Antibody replacements against a bacterial GIY-YIG nuclease family protein

An alanine in the last helix of this bacterial GIY-YIG nuclease family protein sat at the centre of the site, where both chains of the starting antibody Fv converged. All structures and binding effects here were computed rather than measured, and they may be mistaken.

Target: MWYVYILECADHTFYTGITTNLDERLREHNEGNGARYTRGRRPLRLVYSEDARDRSEAQSHEYRIKQLSRKEKSRLIAGGS

Starting design: VH: EVQLQQSGVELVRAGSSVKMSCKASGYTFTDYTMNWVKQRPGQGLEWIGYNDPFTGETTYNEKFKGKTTLTVDKSSNTAYMQLRSLTSEDSAVYFCARSRQRFSPRNLAYWGQGTTLTVSS VL: DIQMTQIPSSLSASLGDRVSISCRASQDVEEWLNWYQQKPDGTIKLLIYFADSLASGVPSRFSGSGSGTDYSLTISNLEQEDIATYFCQQDYGTPMTFGGGTKLEIK

Predicted starting complex, target first:
Amino acid sequence: MWYVYILECADHTFYTGITTNLDERLREHNEGNGARYTRGRRPLRLVYSEDARDRSEAQSHEYRIKQLSRKEKSRLIAGGS
Amino acid sequence: EVQLQQSGVELVRAGSSVKMSCKASGYTFTDYTMNWVKQRPGQGLEWIGYNDPFTGETTYNEKFKGKTTLTVDKSSNTAYMQLRSLTSEDSAVYFCARSRQRFSPRNLAYWGQGTTLTVSS
Amino acid sequence: DIQMTQIPSSLSASLGDRVSISCRASQDVEEWLNWYQQKPDGTIKLLIYFADSLASGVPSRFSGSGSGTDYSLTISNLEQEDIATYFCQQDYGTPMTFGGGTKLEIK
């Protein structure tokens, strides 16, 4: 099972990624081992996730989410999964 | 159906402590945050804080940080709030409220019936 | 803390009326603004989330609008069951904060 997720950074910006383990990935981000973008914006909070059948579907959806404006991402987060 | 069943009316003396409960059912307890909200008679609502059973994180409104302790028991799907050093200012109705969505503490969609606390001198 | 100012504090209207309640935040809350209804028996439910999204099971005569610091709740075609106190709340920042409430009465 793959997940597409959004983290809210300490500065209220959003980070989108994919993983097979949400708990472990969130921990990695908060330990500074996630991505360069999130390393300086800790602590991170998981605010959205959705299931994907495989990595290809997860990557496709991740790409689509990354194209959204801040307001569109906020509405996606508010609507939930 | 999501249900939040709160413990009953509390009448306690000033200076003592009280622990109230909020038993959850109808959903996966660890997927959602549990918030607590205070309402004094004839007053508005104040957010106290939340537990996140997924991460184990607890976040407090600074106003309540020395007054309250928020905990969860995953085995019984129950959230608890302890209030200490009670004064008349603590007399209020206290609500538990679950977030609408998984993981995010936002949008308090499901509310318990409230627990009325009366502090006597 | 983000302060929420809600106007009016009380409101009296007739069945079938259209009423609006104002909510102003002390800073931009980027539409992270909710509305709640508290019935006379004390029960609370979510009406509107993210400024204008209708919560599940809420009648379409309720609507929300606004952006930045200024938001409103509109109730069209008032019904007897709408007797309640209404609260706005921001969940953009921590602590989450509520407006002072608007008590609606039907004359």

Numbering is sequential along each chain. Antibody residues are marked heavy or light, and unmarked residues belong to the target.

That alanine, A78, was surrounded by light W32, Y49 and F50, while heavy R100 and Q101 hydrogen bonded to the backbone around it. Heavy F103 lay against L22, L46 and S49. Light E30, E31 and D52 formed salt bridges with R70, K71 and R75, respectively.

The first step made heavy Q101Y and F103L, both in CDR-H3, and predicted affinity was lower. The glutamine had bonded to the backbone of I77 and G80, whereas the tyrosine bonded to that of S49 in a shifted pose. The leucine only grazed L46, giving up the phenylalanine's broader packing. Either change could have unsettled the loop, and neither was kept.

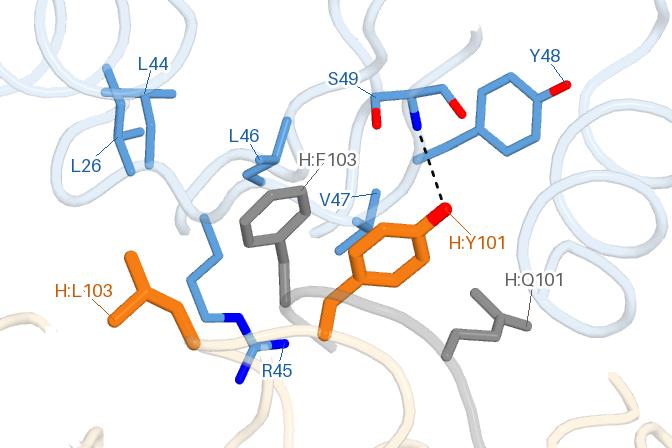
Heavy Q101Y and F103L near target R45, L46 and S49, with the old binder laid onto the new pose, old side chains gray, new ones orange and target residues blue. Only one of the repeated predictions is pictured each time, with dashes for its possible hydrogen bonds; the description keeps to bonds found in a majority of the models.

Heavy Q101N and S104D, in the same loop, were superior by the score and gave a new best design so far. The shorter amide bonded to the backbone of I77 and A78 and still lay against G80. The aspartate rested on V47, which the serine had only brushed. Either may have seated the loop more closely.

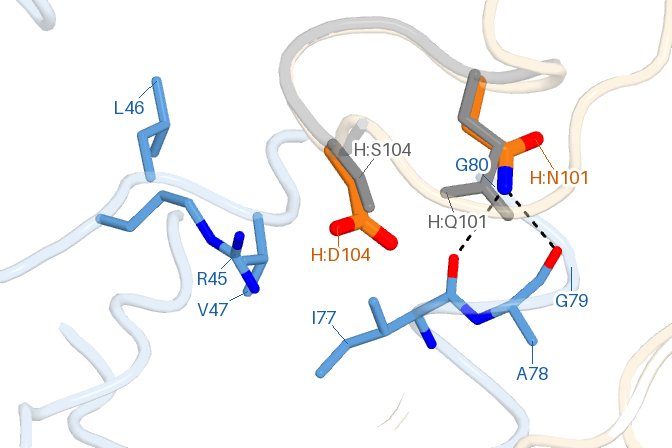
Heavy Q101N and S104D with target V47, I77, A78 and G80.

Predicted affinity was higher with heavy D52N in CDR-H2 and heavy F103Y, and both were carried forward. Heavy position 52 had no stable target contact before or after. The phenylalanine had by now been touching only L46 and S49, and the tyrosine reached L22 as well. Heavy F54 also gained L22 and L46. Fuller coverage of these leucines was a plausible cause, though the replacements were not separated.

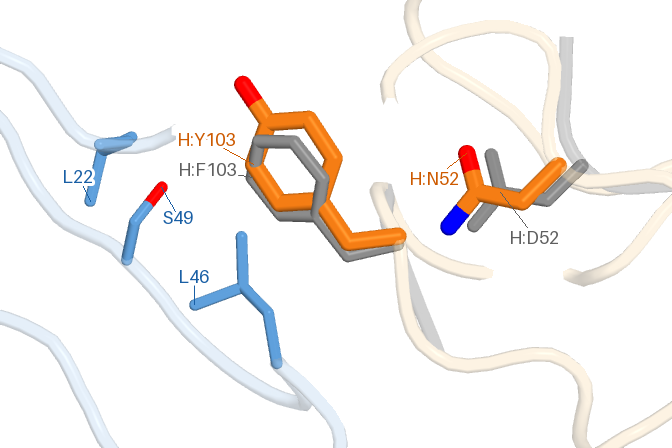
Heavy F103Y and D52N with target L22, L46 and S49.

The next step combined heavy F54N and R100T with light F50D in CDR-L2, and it was far inferior by the score. Lost were a ring on L22, D23 and L46, an arginine bonded to the backbone of A78 and G79, and a ring on S74, R75 and A78. Small polar side chains probably could not cover these surfaces, but no reliable pose emerged to show it. The set was dropped.

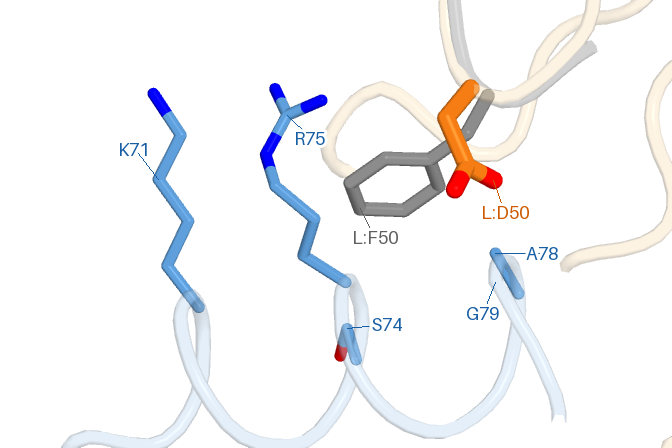
Light F50D laid onto the earlier design's pose, near target S74, R75 and A78.

Heavy S99A and R100S, with light T94D in CDR-L3, lowered predicted affinity and were not kept. Heavy position 99 stayed clear of the target, and light position 94 lost a faint touch on R45. Serine at heavy 100 lacked the arginine's backbone bonds, presumably for want of reach. Heavy N107 gained a bond to the A78 backbone, while light E31 lost a salt bridge with R75.

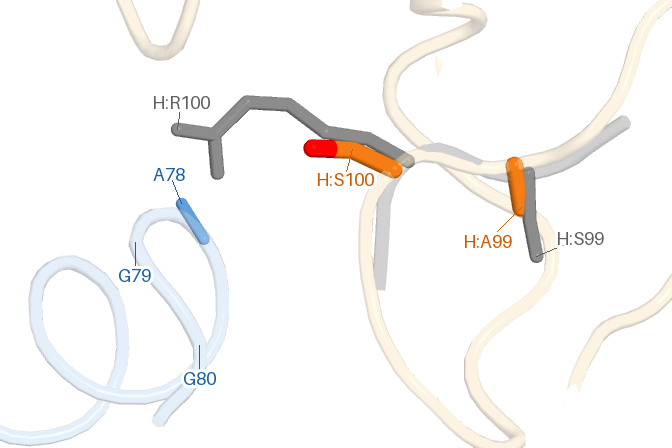
Heavy R100S and S99A near target A78, G79 and G80.

Heavy D104M with light D52W in CDR-L2 was inferior by the score and was set aside. The methionine added I77 to the V47 contact, and heavy-chain hydrogen bonds rearranged around G79 to S81. The tryptophan hardly met R75, where the aspartate had formed a salt bridge. Losing that charge pair may have outweighed the added packing.

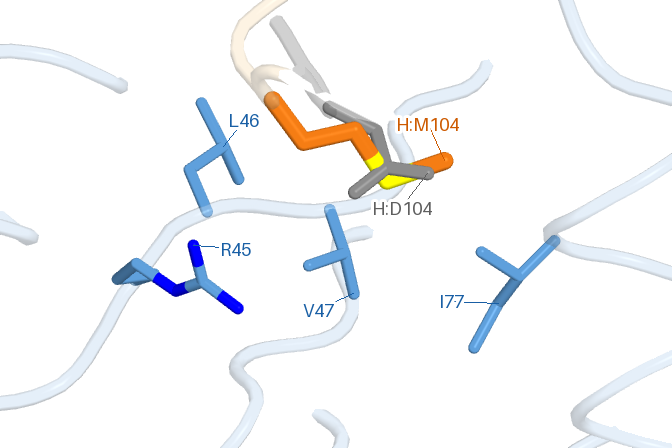
Heavy D104M with target V47 and I77.

With heavy T58I in CDR-H2, heavy N107S in CDR-H3 and light M96F in CDR-L3, predicted affinity rose, making this the best design so far. None of the new side chains held a lasting target contact, and of the old ones only the asparagine had grazed A78. Heavy Y50 gained a hydrogen bond to R45. The effect may have been indirect, since contacts at the replaced positions did not explain it.

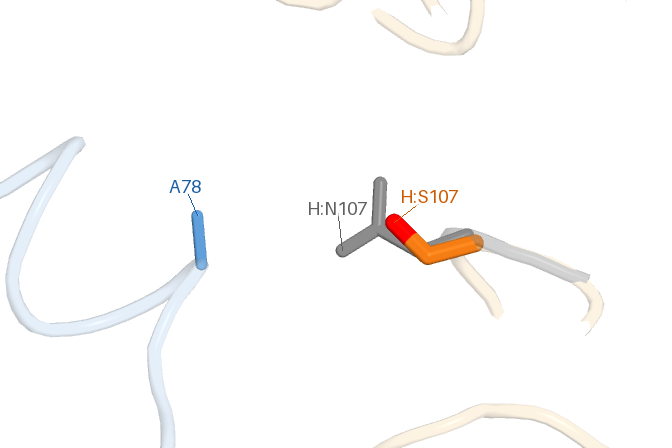
Heavy N107S near target A78.

Heavy R100L, light W32N in CDR-L1 and light G93I in CDR-L3 together proved inferior by the score and were discarded. Leucine has no side-chain donor to replace the arginine's backbone bonds, and it just brushed A78. The asparagine lost the tryptophan's hold on S74, I77 and A78. The isoleucine met H12 more fully than glycine had, but light Y92 lost its contact there.

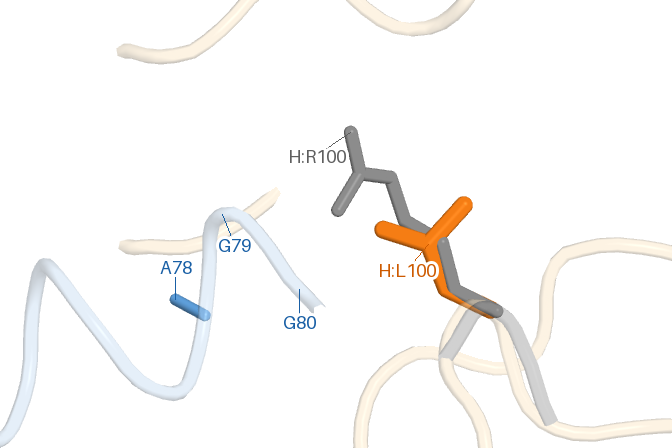
Heavy R100L near target A78, G79 and G80.

Predicted affinity was far lower for heavy N101H with light Y49M, in the framework, and light F50Q. This step removed the amide bonded to I77 and A78 along with neighbouring rings that lay on A78. No dependable pose was found, so disruption of that cluster was only a likely explanation. The best design so far stood.

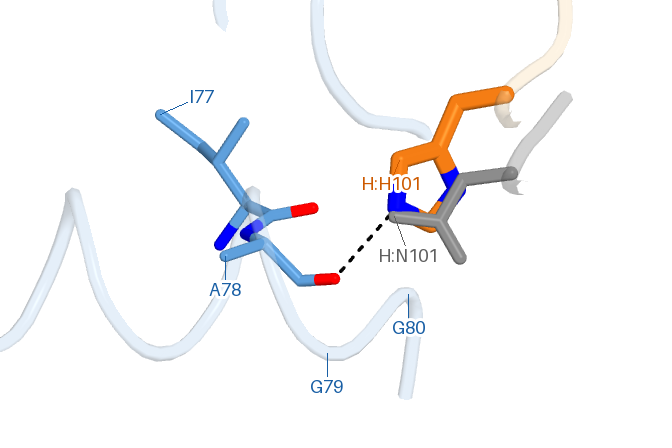
Heavy N101H near target I77, A78, G79 and G80.

Heavy P105E in CDR-H3, light F50Q and light Y92N in CDR-L3 were far inferior by the score and went no further. The original residues had lain on R45, the last helix and H12, respectively. The antibody now took a different pose, with the glutamate paired to R55, the glutamine against G34, A35 and R39, and the asparagine grazing K66. These new contacts came at the expense of the original arrangement.

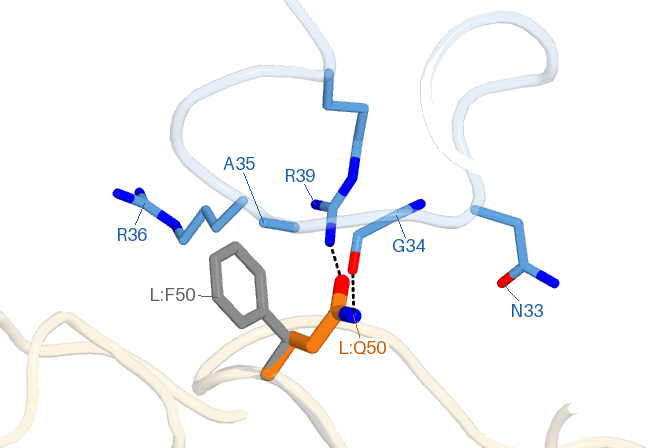
Light F50Q near target G34, A35 and R39, with the old binder laid onto the new pose.

Light W32D and F50I gave a much lower predicted affinity and were rejected. The aspartate traded the tryptophan's packing for a salt bridge with R70. The isoleucine kept S74 and R75 but missed A78. Elsewhere, heavy F54 left L22 and D23, and heavy R106 came near the like-charged R70. A charge pair and a branched side chain seemed poor substitutes for broad rings against this helix.

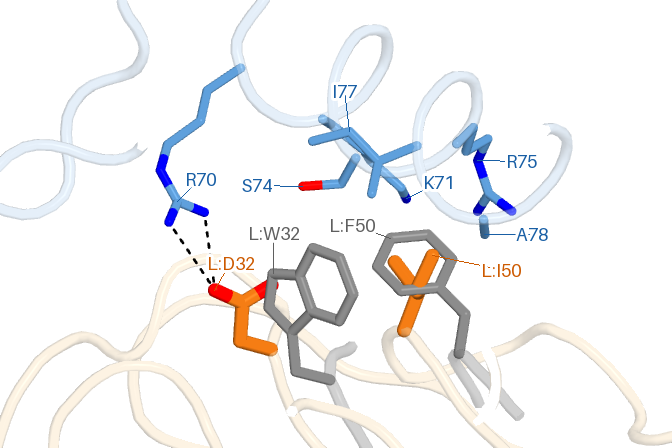
Light F50I and W32D with target R70, S74, R75, I77 and A78.

Heavy R100K, R102K and Y103F, all in CDR-H3, left predicted affinity about the same, so the best design so far was retained. Lysine at heavy 100 preserved the bonds to A78 and G79, and phenylalanine matched the tyrosine's packing. Lysine at heavy 102 lost the bonds to S49 and S81 and only skimmed V47. This suggested that those bonds and the tyrosine hydroxyl were dispensable in this combination.

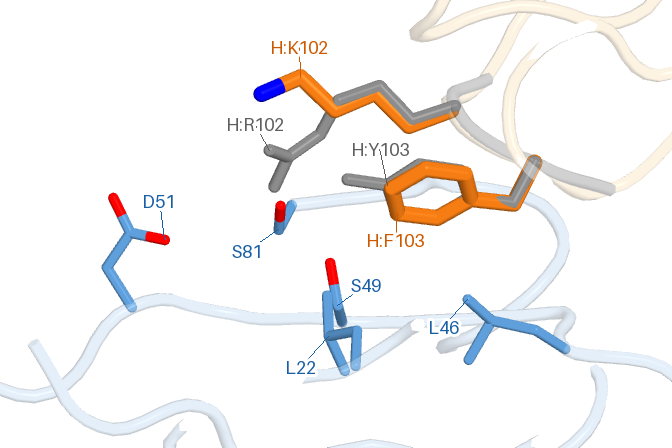
Heavy Y103F and R102K with target L22, L46, S49 and S81.

By the score, heavy R102F with R106E, also in CDR-H3, was far inferior and was not adopted. Heavy R102 had bonded to S49 and S81, and heavy R106 had paired with E8 despite lying near R45. A glutamate there might repel E8, but without a trustworthy pose the cause remained open.

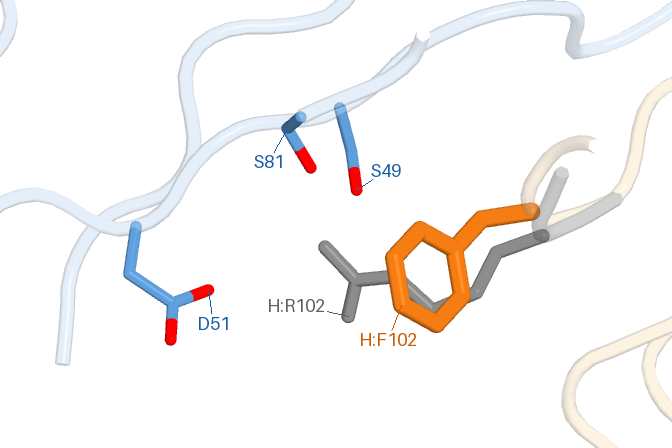
Heavy R102F laid onto the earlier design's pose, near target S49, D51 and S81.

Light W32K and G93K brought predicted affinity down and were left out. Lysine at light 32 bonded to S74 but gave up the ring's packing and placed positive charge near R70. The other lysine lay against H12, which glycine had hardly reached. Light E31 lost its salt bridge with K71. Added positive charge probably suited this basic surface poorly.

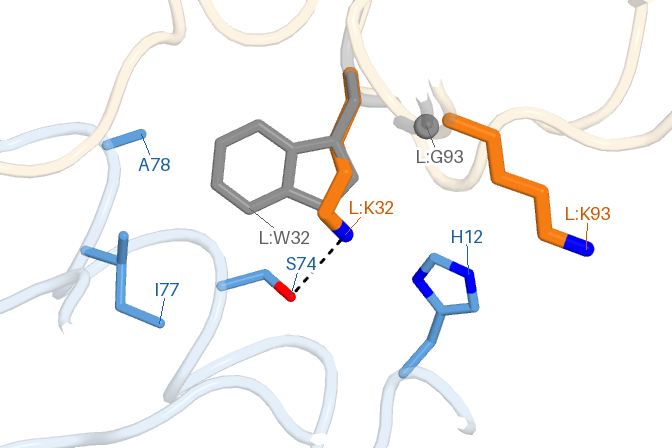
Light W32K and G93K with target H12, S74, I77 and A78.

Heavy D104L with light S53T in CDR-L2 came out inferior by the score and was not retained. The threonine preserved the serine's bond to R75, and the leucine added I77 to the V47 contact. Heavy E57 gained a salt bridge with R45, while heavy N101 lost its packing on G80 and heavy R102 its bond to S81. As with methionine, a larger hydrophobic residue at heavy 104 may have disturbed the loop, though the contacts gave no clear answer.

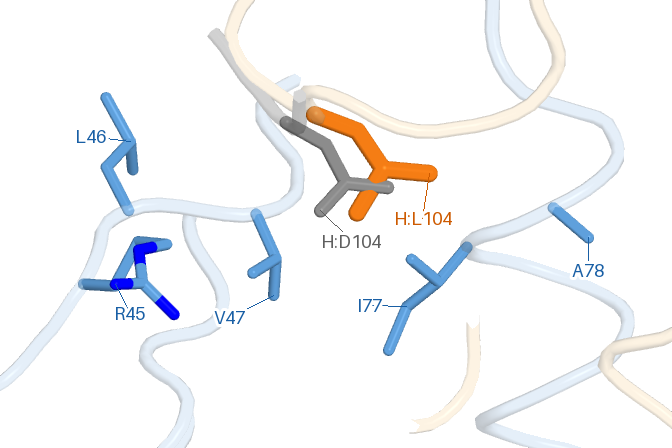
Heavy D104L with target V47 and I77.

The best design overall carried heavy D52N, T58I, Q101N, F103Y, S104D and N107S, plus light M96F. Its predicted affinity was far higher than at the start, and its interface was modelled with confidence.

Final design: VH: EVQLQQSGVELVRAGSSVKMSCKASGYTFTDYTMNWVKQRPGQGLEWIGYNNPFTGEITYNEKFKGKTTLTVDKSSNTAYMQLRSLTSEDSAVYFCARSRNRYDPRSLAYWGQGTTLTVSS VL: DIQMTQIPSSLSASLGDRVSISCRASQDVEEWLNWYQQKPDGTIKLLIYFADSLASGVPSRFSGSGSGTDYSLTISNLEQEDIATYFCQQDYGTPFTFGGGTKLEIK

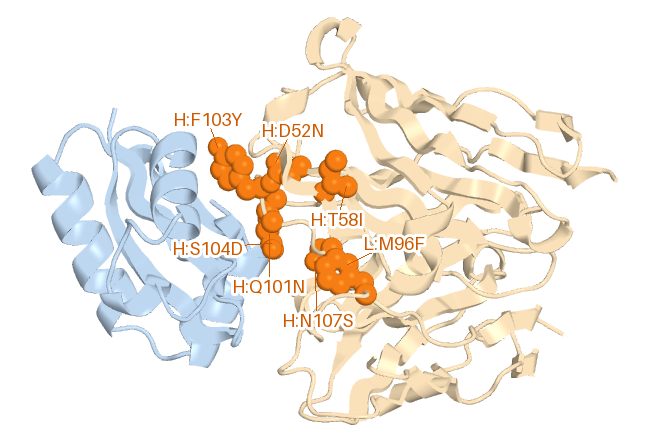
The final complex, with the target pale blue, the binder pale orange and side chains that differ from the start as orange spheres.

Every step combined replacements, so the preferences at single positions were inferences. The predictions favored aromatic rings at light 32, 49 and 50 around A78, and at heavy 54 and 103 over L22 and L46. For the backbone from I77 to G79, they favored a long basic donor at heavy 100, arginine or lysine, and a compact amide at heavy 101. They also favored aspartate at heavy 104, arginine at heavy 106 opposite E8, and keeping the light-chain acids facing R70, K71 and R75. The changes to avoid, by these predictions, were replacing the rings with polar or aliphatic side chains, putting a ring at heavy 101 or a large hydrophobic residue at heavy 104, and adding positive charge beside R70.